# Mutating a nanobody against an HPt domain-containing protein

The target was an HPt domain-containing protein from Bacteroidota.

Target sequence: MDIKWNTSLLDLKNLIGISRGDPDQILKYLEQFQKLIPPRLAQLQQGLGKKDREMIRKIVHQMSPQLQFFGIEGIGTTITRLEFEYETLPMEELEDLVKHLIINLESALLEIVRIIRTYFK

Starting nanobody, numbered sequentially along the chain: EVQLVESGGGLVQPGGSLRLSCTASGMILGIDLMGWYRQAPGNQRELAATISSDGTTYYADSVKGRFTISRDKNTVYLQMNSLKPEDTAVYYCHLRGLDEDLLAPTYWGQGTQVTVSS

Computed backbone of the complex, before any changes:
């Protein structure tokens, strides 16, 4: 299955490759991602509100491989800095990175919903 | 089962160089990042360097400019230049992967000794 994606937000080559192009397997992974992201967004917003560096780092540590698998563009540096510089970053800068991550995750979630609706119903 | 095999440690004089390598084997759905941690006697294990799947690198301040991490598929390398006695430690290969349940398992090597002594 050779699906053409019109997006700058997601690079699905890894997901498609591992699924061997099987549309049922691709849909299964997209639906798994759709279930995983909302709890992560809630946790990130809670960590941001509490200014809790350790909580933010833990959430980022857990989700980083999932974000890589789904090919979310433009967040690699943000993820790396949040995971490895969280103790020393100025709080304002840490908060800006978390906000950047939240915005990109929200946009990726909407794009996944669009992809499922357009190509898989 | 994922296994990490390190090599390249040893004894070197201050100012010298070593190149560590680590190869991952076993069933891995994906590799999020690979890297090197180090542990000096009496200290906690600390990060030295990481490289993510998109090529983003991170270095501890104590090694910036002297160490270079690189990756070729399932093998990660650490080029260590201008070595100091303070770099003496056991160096552990680290891998964070992705399993079929989309969980992020972490794997460690057995460690390789680096000793910088005059």
């Amino acid at each position: 299955m050779d699906i053409k994606w019109n997006t700058s937000l997601l690079d699905l080559k890894n997901l498609i490759g591992i699924s061997r192009g099987d549309p049922d397997q691709i849909l299964k992974y997209l639906e798994q991602f759709q279930k995983l992201i909302p709890p992560r967004l809630a946790q990130l917003q809670q960590g941001l509100g509490k200014k809790d560096r350790e909580m933010i780092r833990k959430i980022v540590h857990q989700m980083s491989p999932q974000l890589q698998f789904f090919g979310i563009e433009g967040i690699g540096t943000t993820i790396t800095r949040l995971e490895f510089e969280y103790e020393t970053l100025p709080m304002e800068e840490l908060e800006d990175l978390v906000k950047h991550l939240i915005i990109n995750l929200e946009s990726a979630l909407l794009e996944i919903v669009r992809i499922i609706r357009t190509y898989f119903k | 089962e994922v296994q990490l095999v390190e090599s390249g440690g040893g004894l070197v004089q201050p100012g010298g160089s070593l190149r560590l390598s680590c190869t991952a084997s076993g069933m891995i759905l994906g590799i999020d990042l690979m890297g090197w941690y180090r542990q000096a006697p009496g200290n906690q294990r600390e990060l030295a360097a990481t490289i993510s799947s998109d090529g983003t690198t991170y270095y501890a301040d104590s090694v910036k400019g002297r160490f270079t991490i690189s990756r070729d598929k399932n093998t990660v390398y650490l080029q260590m230049n201008s070595l100091k006695p303070e770099d003496t430690a056991v160096y552990y290969c680290h891998l964070r992967g992705l399993d079929e349940d989309l969980l992020a398992p972490t794997y460690w090597g057995q460690g390789t000794q680096v000793t910088v002594s005059s």

All structures and binding outcomes here were computed by a predictive model, and none was measured in an experiment.

## I31S, L33S and Y58F

In the binder's CDR1, I31 had no stable target contact and L33 only grazed target F84. In CDR2, Y58 lay against target F84 and E85 and hydrogen-bonded to the F84 backbone. Predicted binding with these mutations worsened sharply. The variant could not be placed reliably on the target, and no single mutation could be blamed. The starting design remained the current lead.

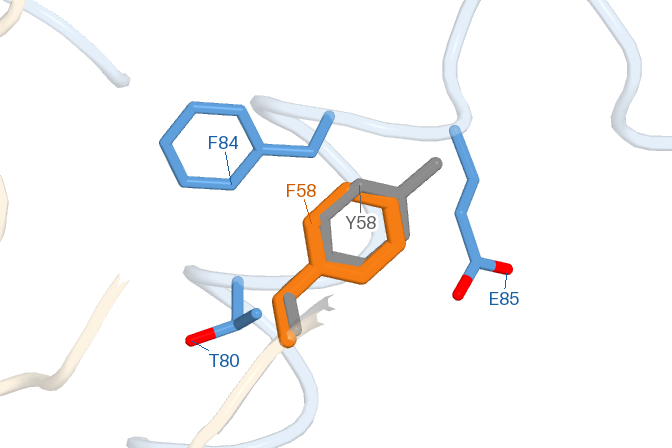
Y58F laid onto the earlier pose, with the old side chain gray, the new one orange, and target T80, F84 and E85 blue. Only one of the repeated predictions is pictured each time, with dashes for its possible hydrogen bonds; the text follows the consensus of the predictions, so the two can differ.

## L33S

This variant changed only binder L33, the leucine brushing target F84. According to the prediction, L33S made the binder far worse at holding the target, and it was dropped. No dependable pose emerged. So light a contact hardly explained the loss, although the leucine may have supported neighbouring binder residues in this sequence.

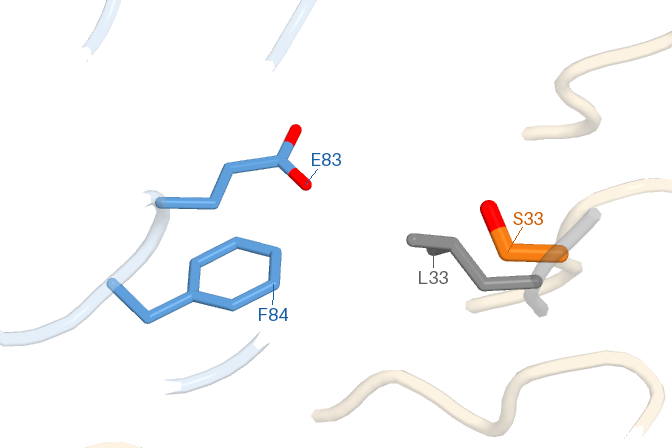
L33S beside target E83 and F84.

## Y58L

Leucine replaced the CDR2 tyrosine that rested on target F84 and E85. For this binder, Y58L was predicted to hinder binding severely, so the tyrosine stayed. The model found no convincing complex. A shorter, branched side chain probably could not reproduce the reach and flat surface of an aromatic ring.

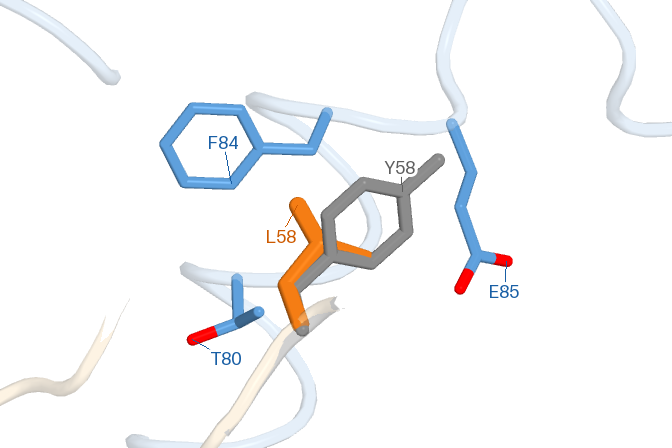
Y58L laid onto the earlier pose, near target T80, F84 and E85.

## D32S, Y58L and A104S

Y58L was combined with two serine mutations. Binder D32 in CDR1 had hydrogen-bonded to target S64 and touched P65, which A104 in CDR3 also contacted. With all three in place, the modelled target was engaged far worse than by the current lead. The pose was uncertain, and since Y58L was already damaging alone, this discarded variant said little about either serine.

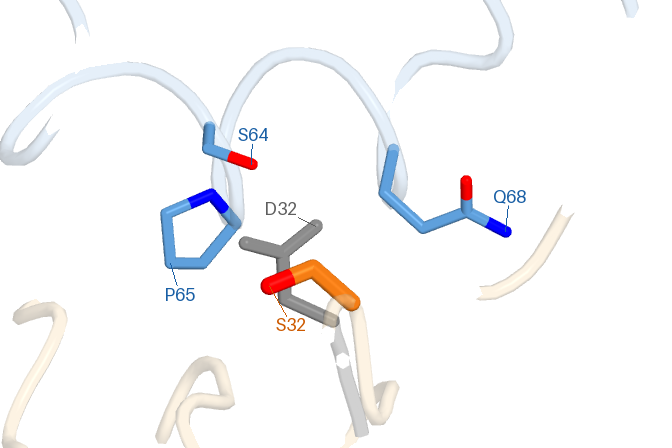
D32S beside target S64, P65 and Q68.

## I31Q, R96N and T106L

Binder R96 in CDR3 had hydrogen-bonded to target H61, lain against H61 and P65, and formed a salt bridge with E83. Binder I31 and T106 had no consistent partners. Computed binding with these mutations fell steeply, and none was kept. No reliable arrangement was found. Losing arginine's long reach was a plausible cause, though R96N was not tested alone.

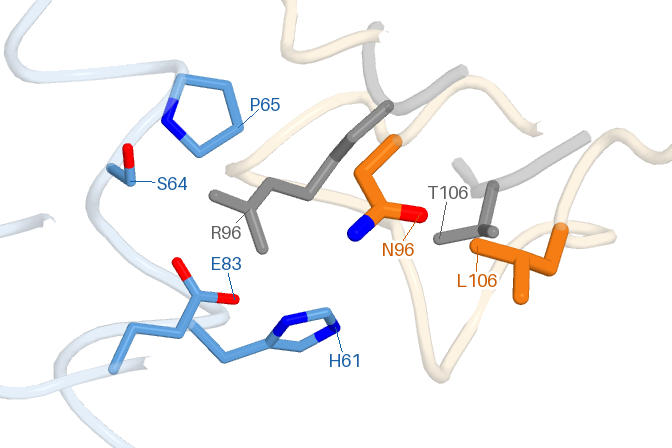
R96N and T106L laid onto the earlier pose, with target H61, S64, P65 and E83.

## S53R, L102G and T106N

Binder S53 in CDR2 had hydrogen-bonded to target Q68. In CDR3, T106 made no lasting contact, while L102 nestled among target Y29, Q32, L36, F69 and F70, its backbone bonded to Q66. According to the prediction, these mutations made the binder worse at holding the target, and the current lead stood.

R53 leaned on target Q68, and G102 only skimmed Q62 and Q66. New contacts appeared elsewhere, including a backbone hydrogen bond between binder D99 and target Q66, but binder Y58 lost its hydrogen bond and R96 its packing. Vacating the largely hydrophobic patch around the leucine probably contributed to the decline.

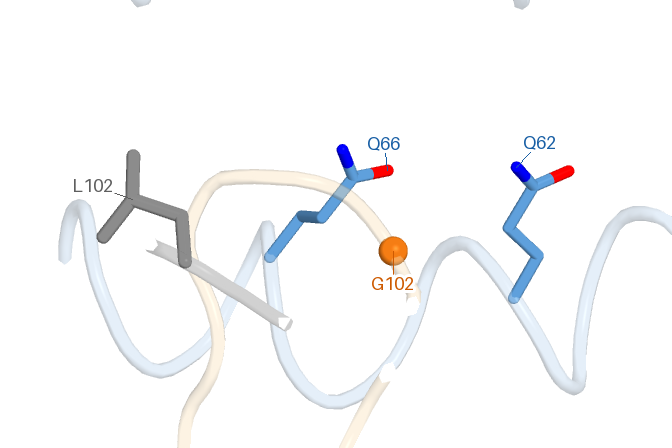
L102G near target Q62 and Q66, with the old binder laid onto the new pose.

## L33F, L98M and L102R

Three binder leucines changed: L33 near target F84, L98 in CDR3 against target P65, Q66 and F69, and L102 in the hydrophobic patch. For this binder, the set was predicted to hinder binding greatly and was rejected. The variant had no trustworthy pose. A charged arginine among aromatic rings may have been costly, but the other mutations could also have mattered.

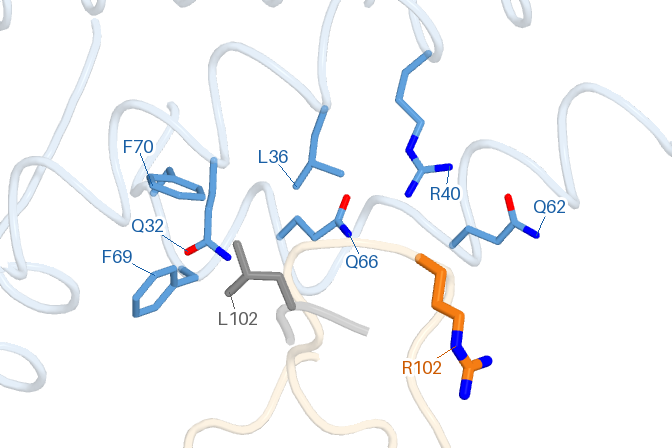
L102R laid onto the earlier pose, with target residues including Q32, L36, Q66, F69 and F70.

## D32N

Binder D32, which contacted target S64 and P65, became its neutral amide counterpart. With D32N in place, the target was engaged far worse in the model than by the current lead, so the aspartate stayed. With no reliable complex to inspect, the contacts could not explain why so small a change cost so much.

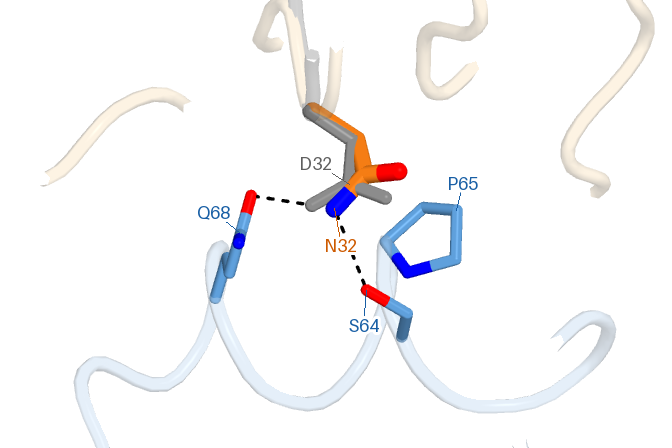
D32N beside target S64, P65 and Q68.

## D32E, Y58W and L98S

This variant lengthened binder D32 beside target S64, enlarged Y58 against target F84 and E85, and shortened L98 over target P65, Q66 and F69. Predicted binding with the trio worsened greatly, and it was set aside. The model settled on no clear pose. Crowding by the larger side chains and loss of leucine packing were both possible causes.

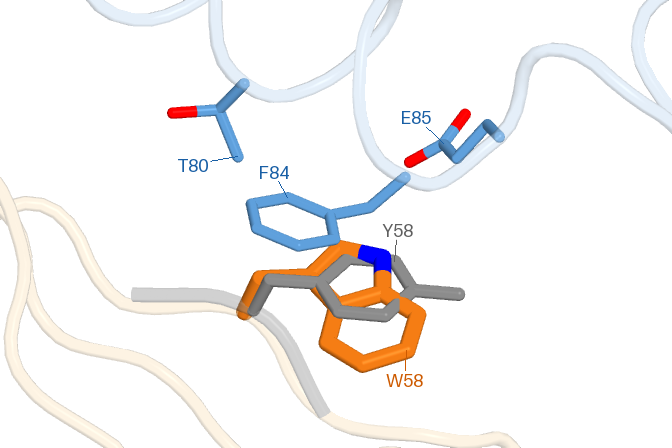
Y58W laid onto the earlier pose, near target T80, F84 and E85.

## Y58E

Glutamate replaced the binder tyrosine lying on target F84 and E85. According to the prediction, Y58E left the binder much worse at holding the target, and the current lead was unchanged. Its placement was again uncertain. Repulsion from target E85 was conceivable, but the similar result with neutral leucine pointed to loss of the tyrosine itself.

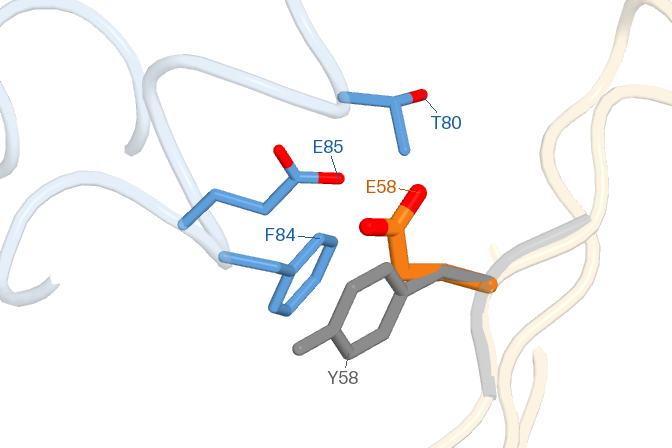
Y58E laid onto the earlier pose, near target T80, F84 and E85.

## L29F

Binder L29 in CDR1, which rested against target I18, became phenylalanine. For this binder, L29F helped predicted binding, and the variant became the current lead. F29 kept the contact with target I18, while binder L98 stopped touching target Q66. The contacts showed no obvious gain, though the larger ring may have covered the hydrophobic surface more fully.

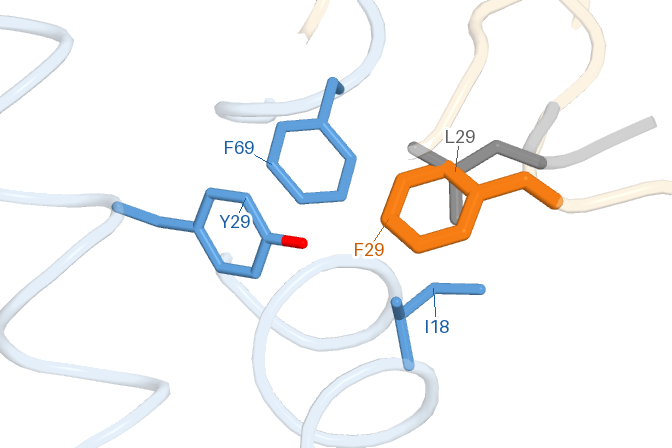
Binder L29F beside target I18, Y29 and F69.

## L33S, S52R and L98V

In the current lead, binder L33 lay against target F84, S52 in CDR2 grazed target Q68 and T80, and L98 covered target P65 and F69. With these mutations in place, the target was predicted to be engaged better than before, and all three were carried forward.

R52 hydrogen-bonded to target S64 and stretched along Q68 and I79. S33 had no stable contact, and V98 retained only target P65. Binder D32 gained hydrogen bonds to target Q68, binder T50 met target F84, and binder R96 lost its salt bridge with target E83.

Arginine's length and hydrogen-bond donors plausibly suited a site that serine could scarcely reach, but no variant isolated S52R. Notably, L33S had been very damaging alone in the starting design, so its effect apparently depended on the surrounding sequence.

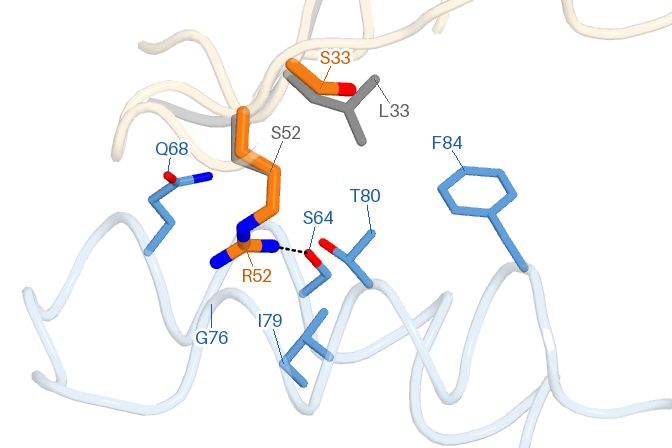
S52R and L33S with target S64, Q68, G76, I79, T80 and F84.

## I31V, S53F and G97S

Binder I31 now brushed target Q68, the S53 backbone hydrogen-bonded to that same glutamine, and G97 in CDR3 lightly touched target P65. Modelled binding with these mutations worsened sharply, and they were dropped.

F53 lay against target Q68 in place of the hydrogen bond, and binder D54 also lost its backbone bond to Q68. The V31 backbone gained one, and binder V98 reached target F69. The bulky ring may have disturbed the fit of CDR2, although replacing a flexible glycine could also have strained CDR3.

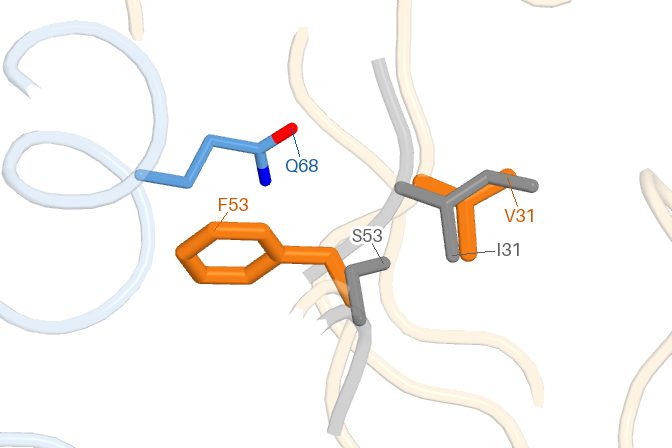
S53F and I31V around target Q68.

## R52N, D54H and T56Q

All three mutations fell in CDR2. Binder R52 had bonded to target S64 and lain along Q68 and I79, the D54 backbone had bonded to target Q68, and T56 had sat against target G76 and T80. According to the prediction, the variant was far worse at holding the target, so the current lead stayed. No credible pose remained. Shortening the arginine or crowding the threonine's site could each have disrupted the loop's fit.

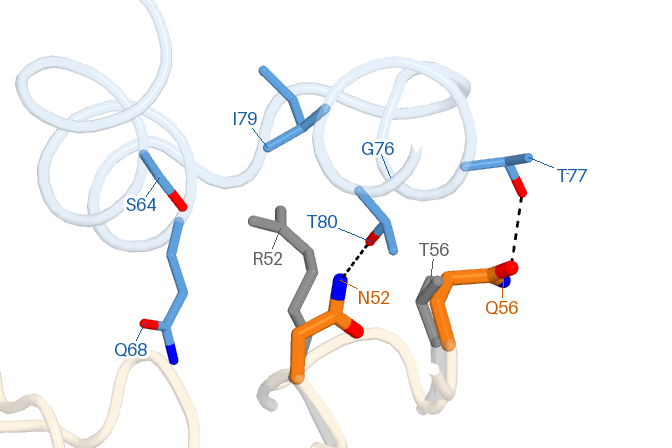
R52N and T56Q with target S64, Q68, G76, T77, I79 and T80.

## A104P

Proline replaced the binder's CDR3 alanine that touched target P65. For this binder, A104P hindered computed binding and was not kept. P104 still contacted target P65, while binder R96 regained its salt bridge with target E83 but lost a hydrogen bond to the H61 backbone. The rigid proline may have shifted the loop in a way that the restored charge pair did not offset.

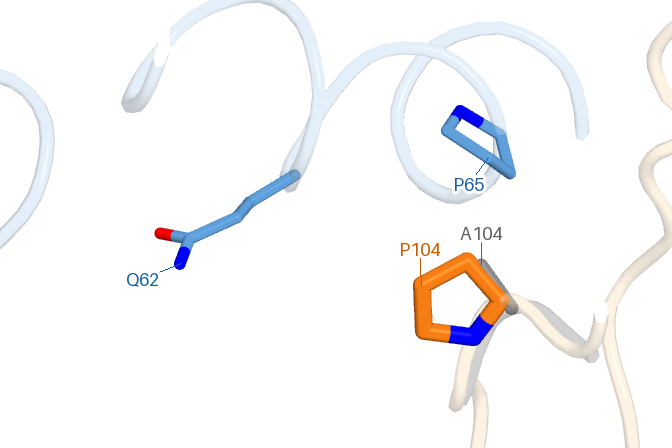
A104P beside target Q62 and P65.

## I31V

Binder I31, in marginal contact with target Q68, was shortened by one carbon. With I31V in place, the target was predicted to be engaged about as well as by the current lead, which was retained. V31 likewise only grazed Q68. This suggested that the earlier loss with I31V, S53F and G97S involved one or both of the other mutations.

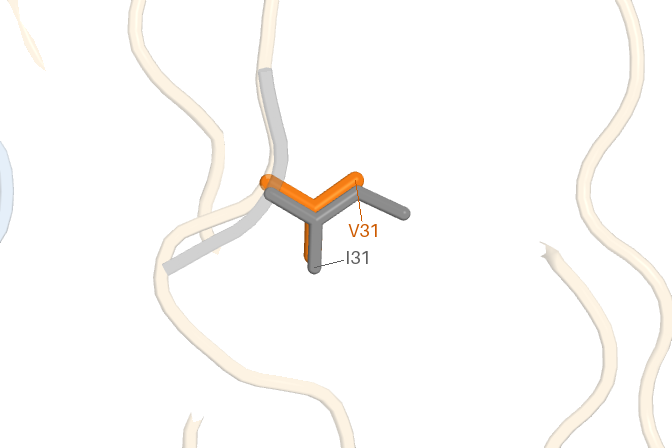
I31V, with no target residue close enough to be drawn.

## D32A

Alanine replaced binder D32, which by now hydrogen-bonded to target S64 and Q68 and touched P65. Predicted binding with D32A improved, and the variant became the current lead.

A32 sat against target P65 and Q68 without those hydrogen bonds. Binder R52 gained a hydrogen bond to Q68, binder S53 lost its backbone bond to it, and binder V98 reached target F69. With R52 already serving target S64, the aspartate may have become dispensable, and a methyl group could pack there without burying a charge. D32N had been tested without R52, so the two results were not directly comparable.

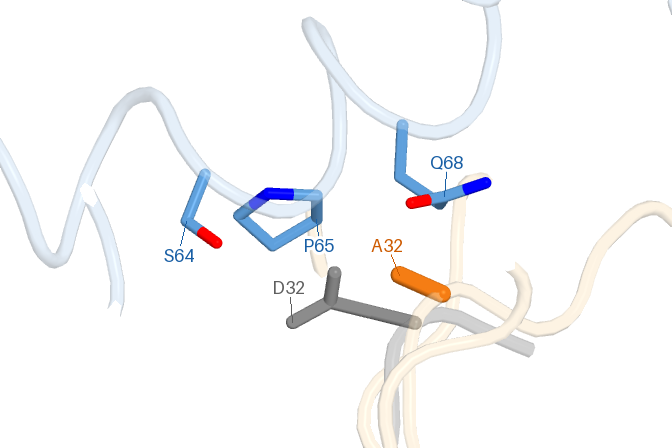
D32A beside target S64, P65 and Q68.

## The final design and what the target wanted

The best design carried L29F, D32A, L33S, S52R and L98V, and its predicted binding was far better than that of the start, with a confidently modelled interface.

Final sequence: EVQLVESGGGLVQPGGSLRLSCTASGMIFGIASMGWYRQAPGNQRELAATIRSDGTTYYADSVKGRFTISRDKNTVYLQMNSLKPEDTAVYYCHLRGVDEDLLAPTYWGQGTQVTVSS

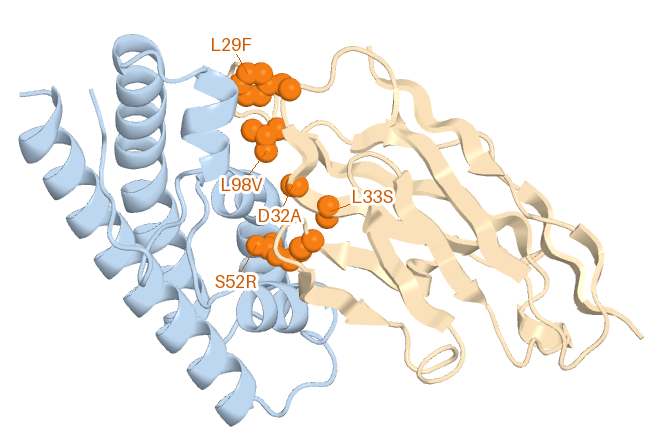
The whole final complex, with the target pale blue, the binder pale orange, and side chains that differ from the start as orange spheres.

On this mostly helical site, the predictions favored hydrophobic binder side chains around target F69: phenylalanine at 29 against target I18, Y29 and F69, and leucine at 102 against target Y29, Q32, F69 and F70. Around target P65 they favored compact nonpolar residues, with alanine at binder positions 32 and 104 and valine accepted at 98. At target F84 they favored binder Y58, supported by T50 and framework L47. That tyrosine ended with packing contacts only, suggesting that its ring was the useful feature.

The favored polar contacts came from two long binder arginines, R52 to target S64 and Q68, and R96 to target H61. A salt bridge to target E83 was not required.

The predictions argued against leucine or glutamate at binder position 58 and proline at 104. Less directly, because the mutations came in groups, they also disfavored shortening either arginine, adding bulk at 53, and placing glycine or arginine at 102. Positions 32 and 33 called for attention to context, since changes there were accepted only in designs that also carried F29, R52 and V98.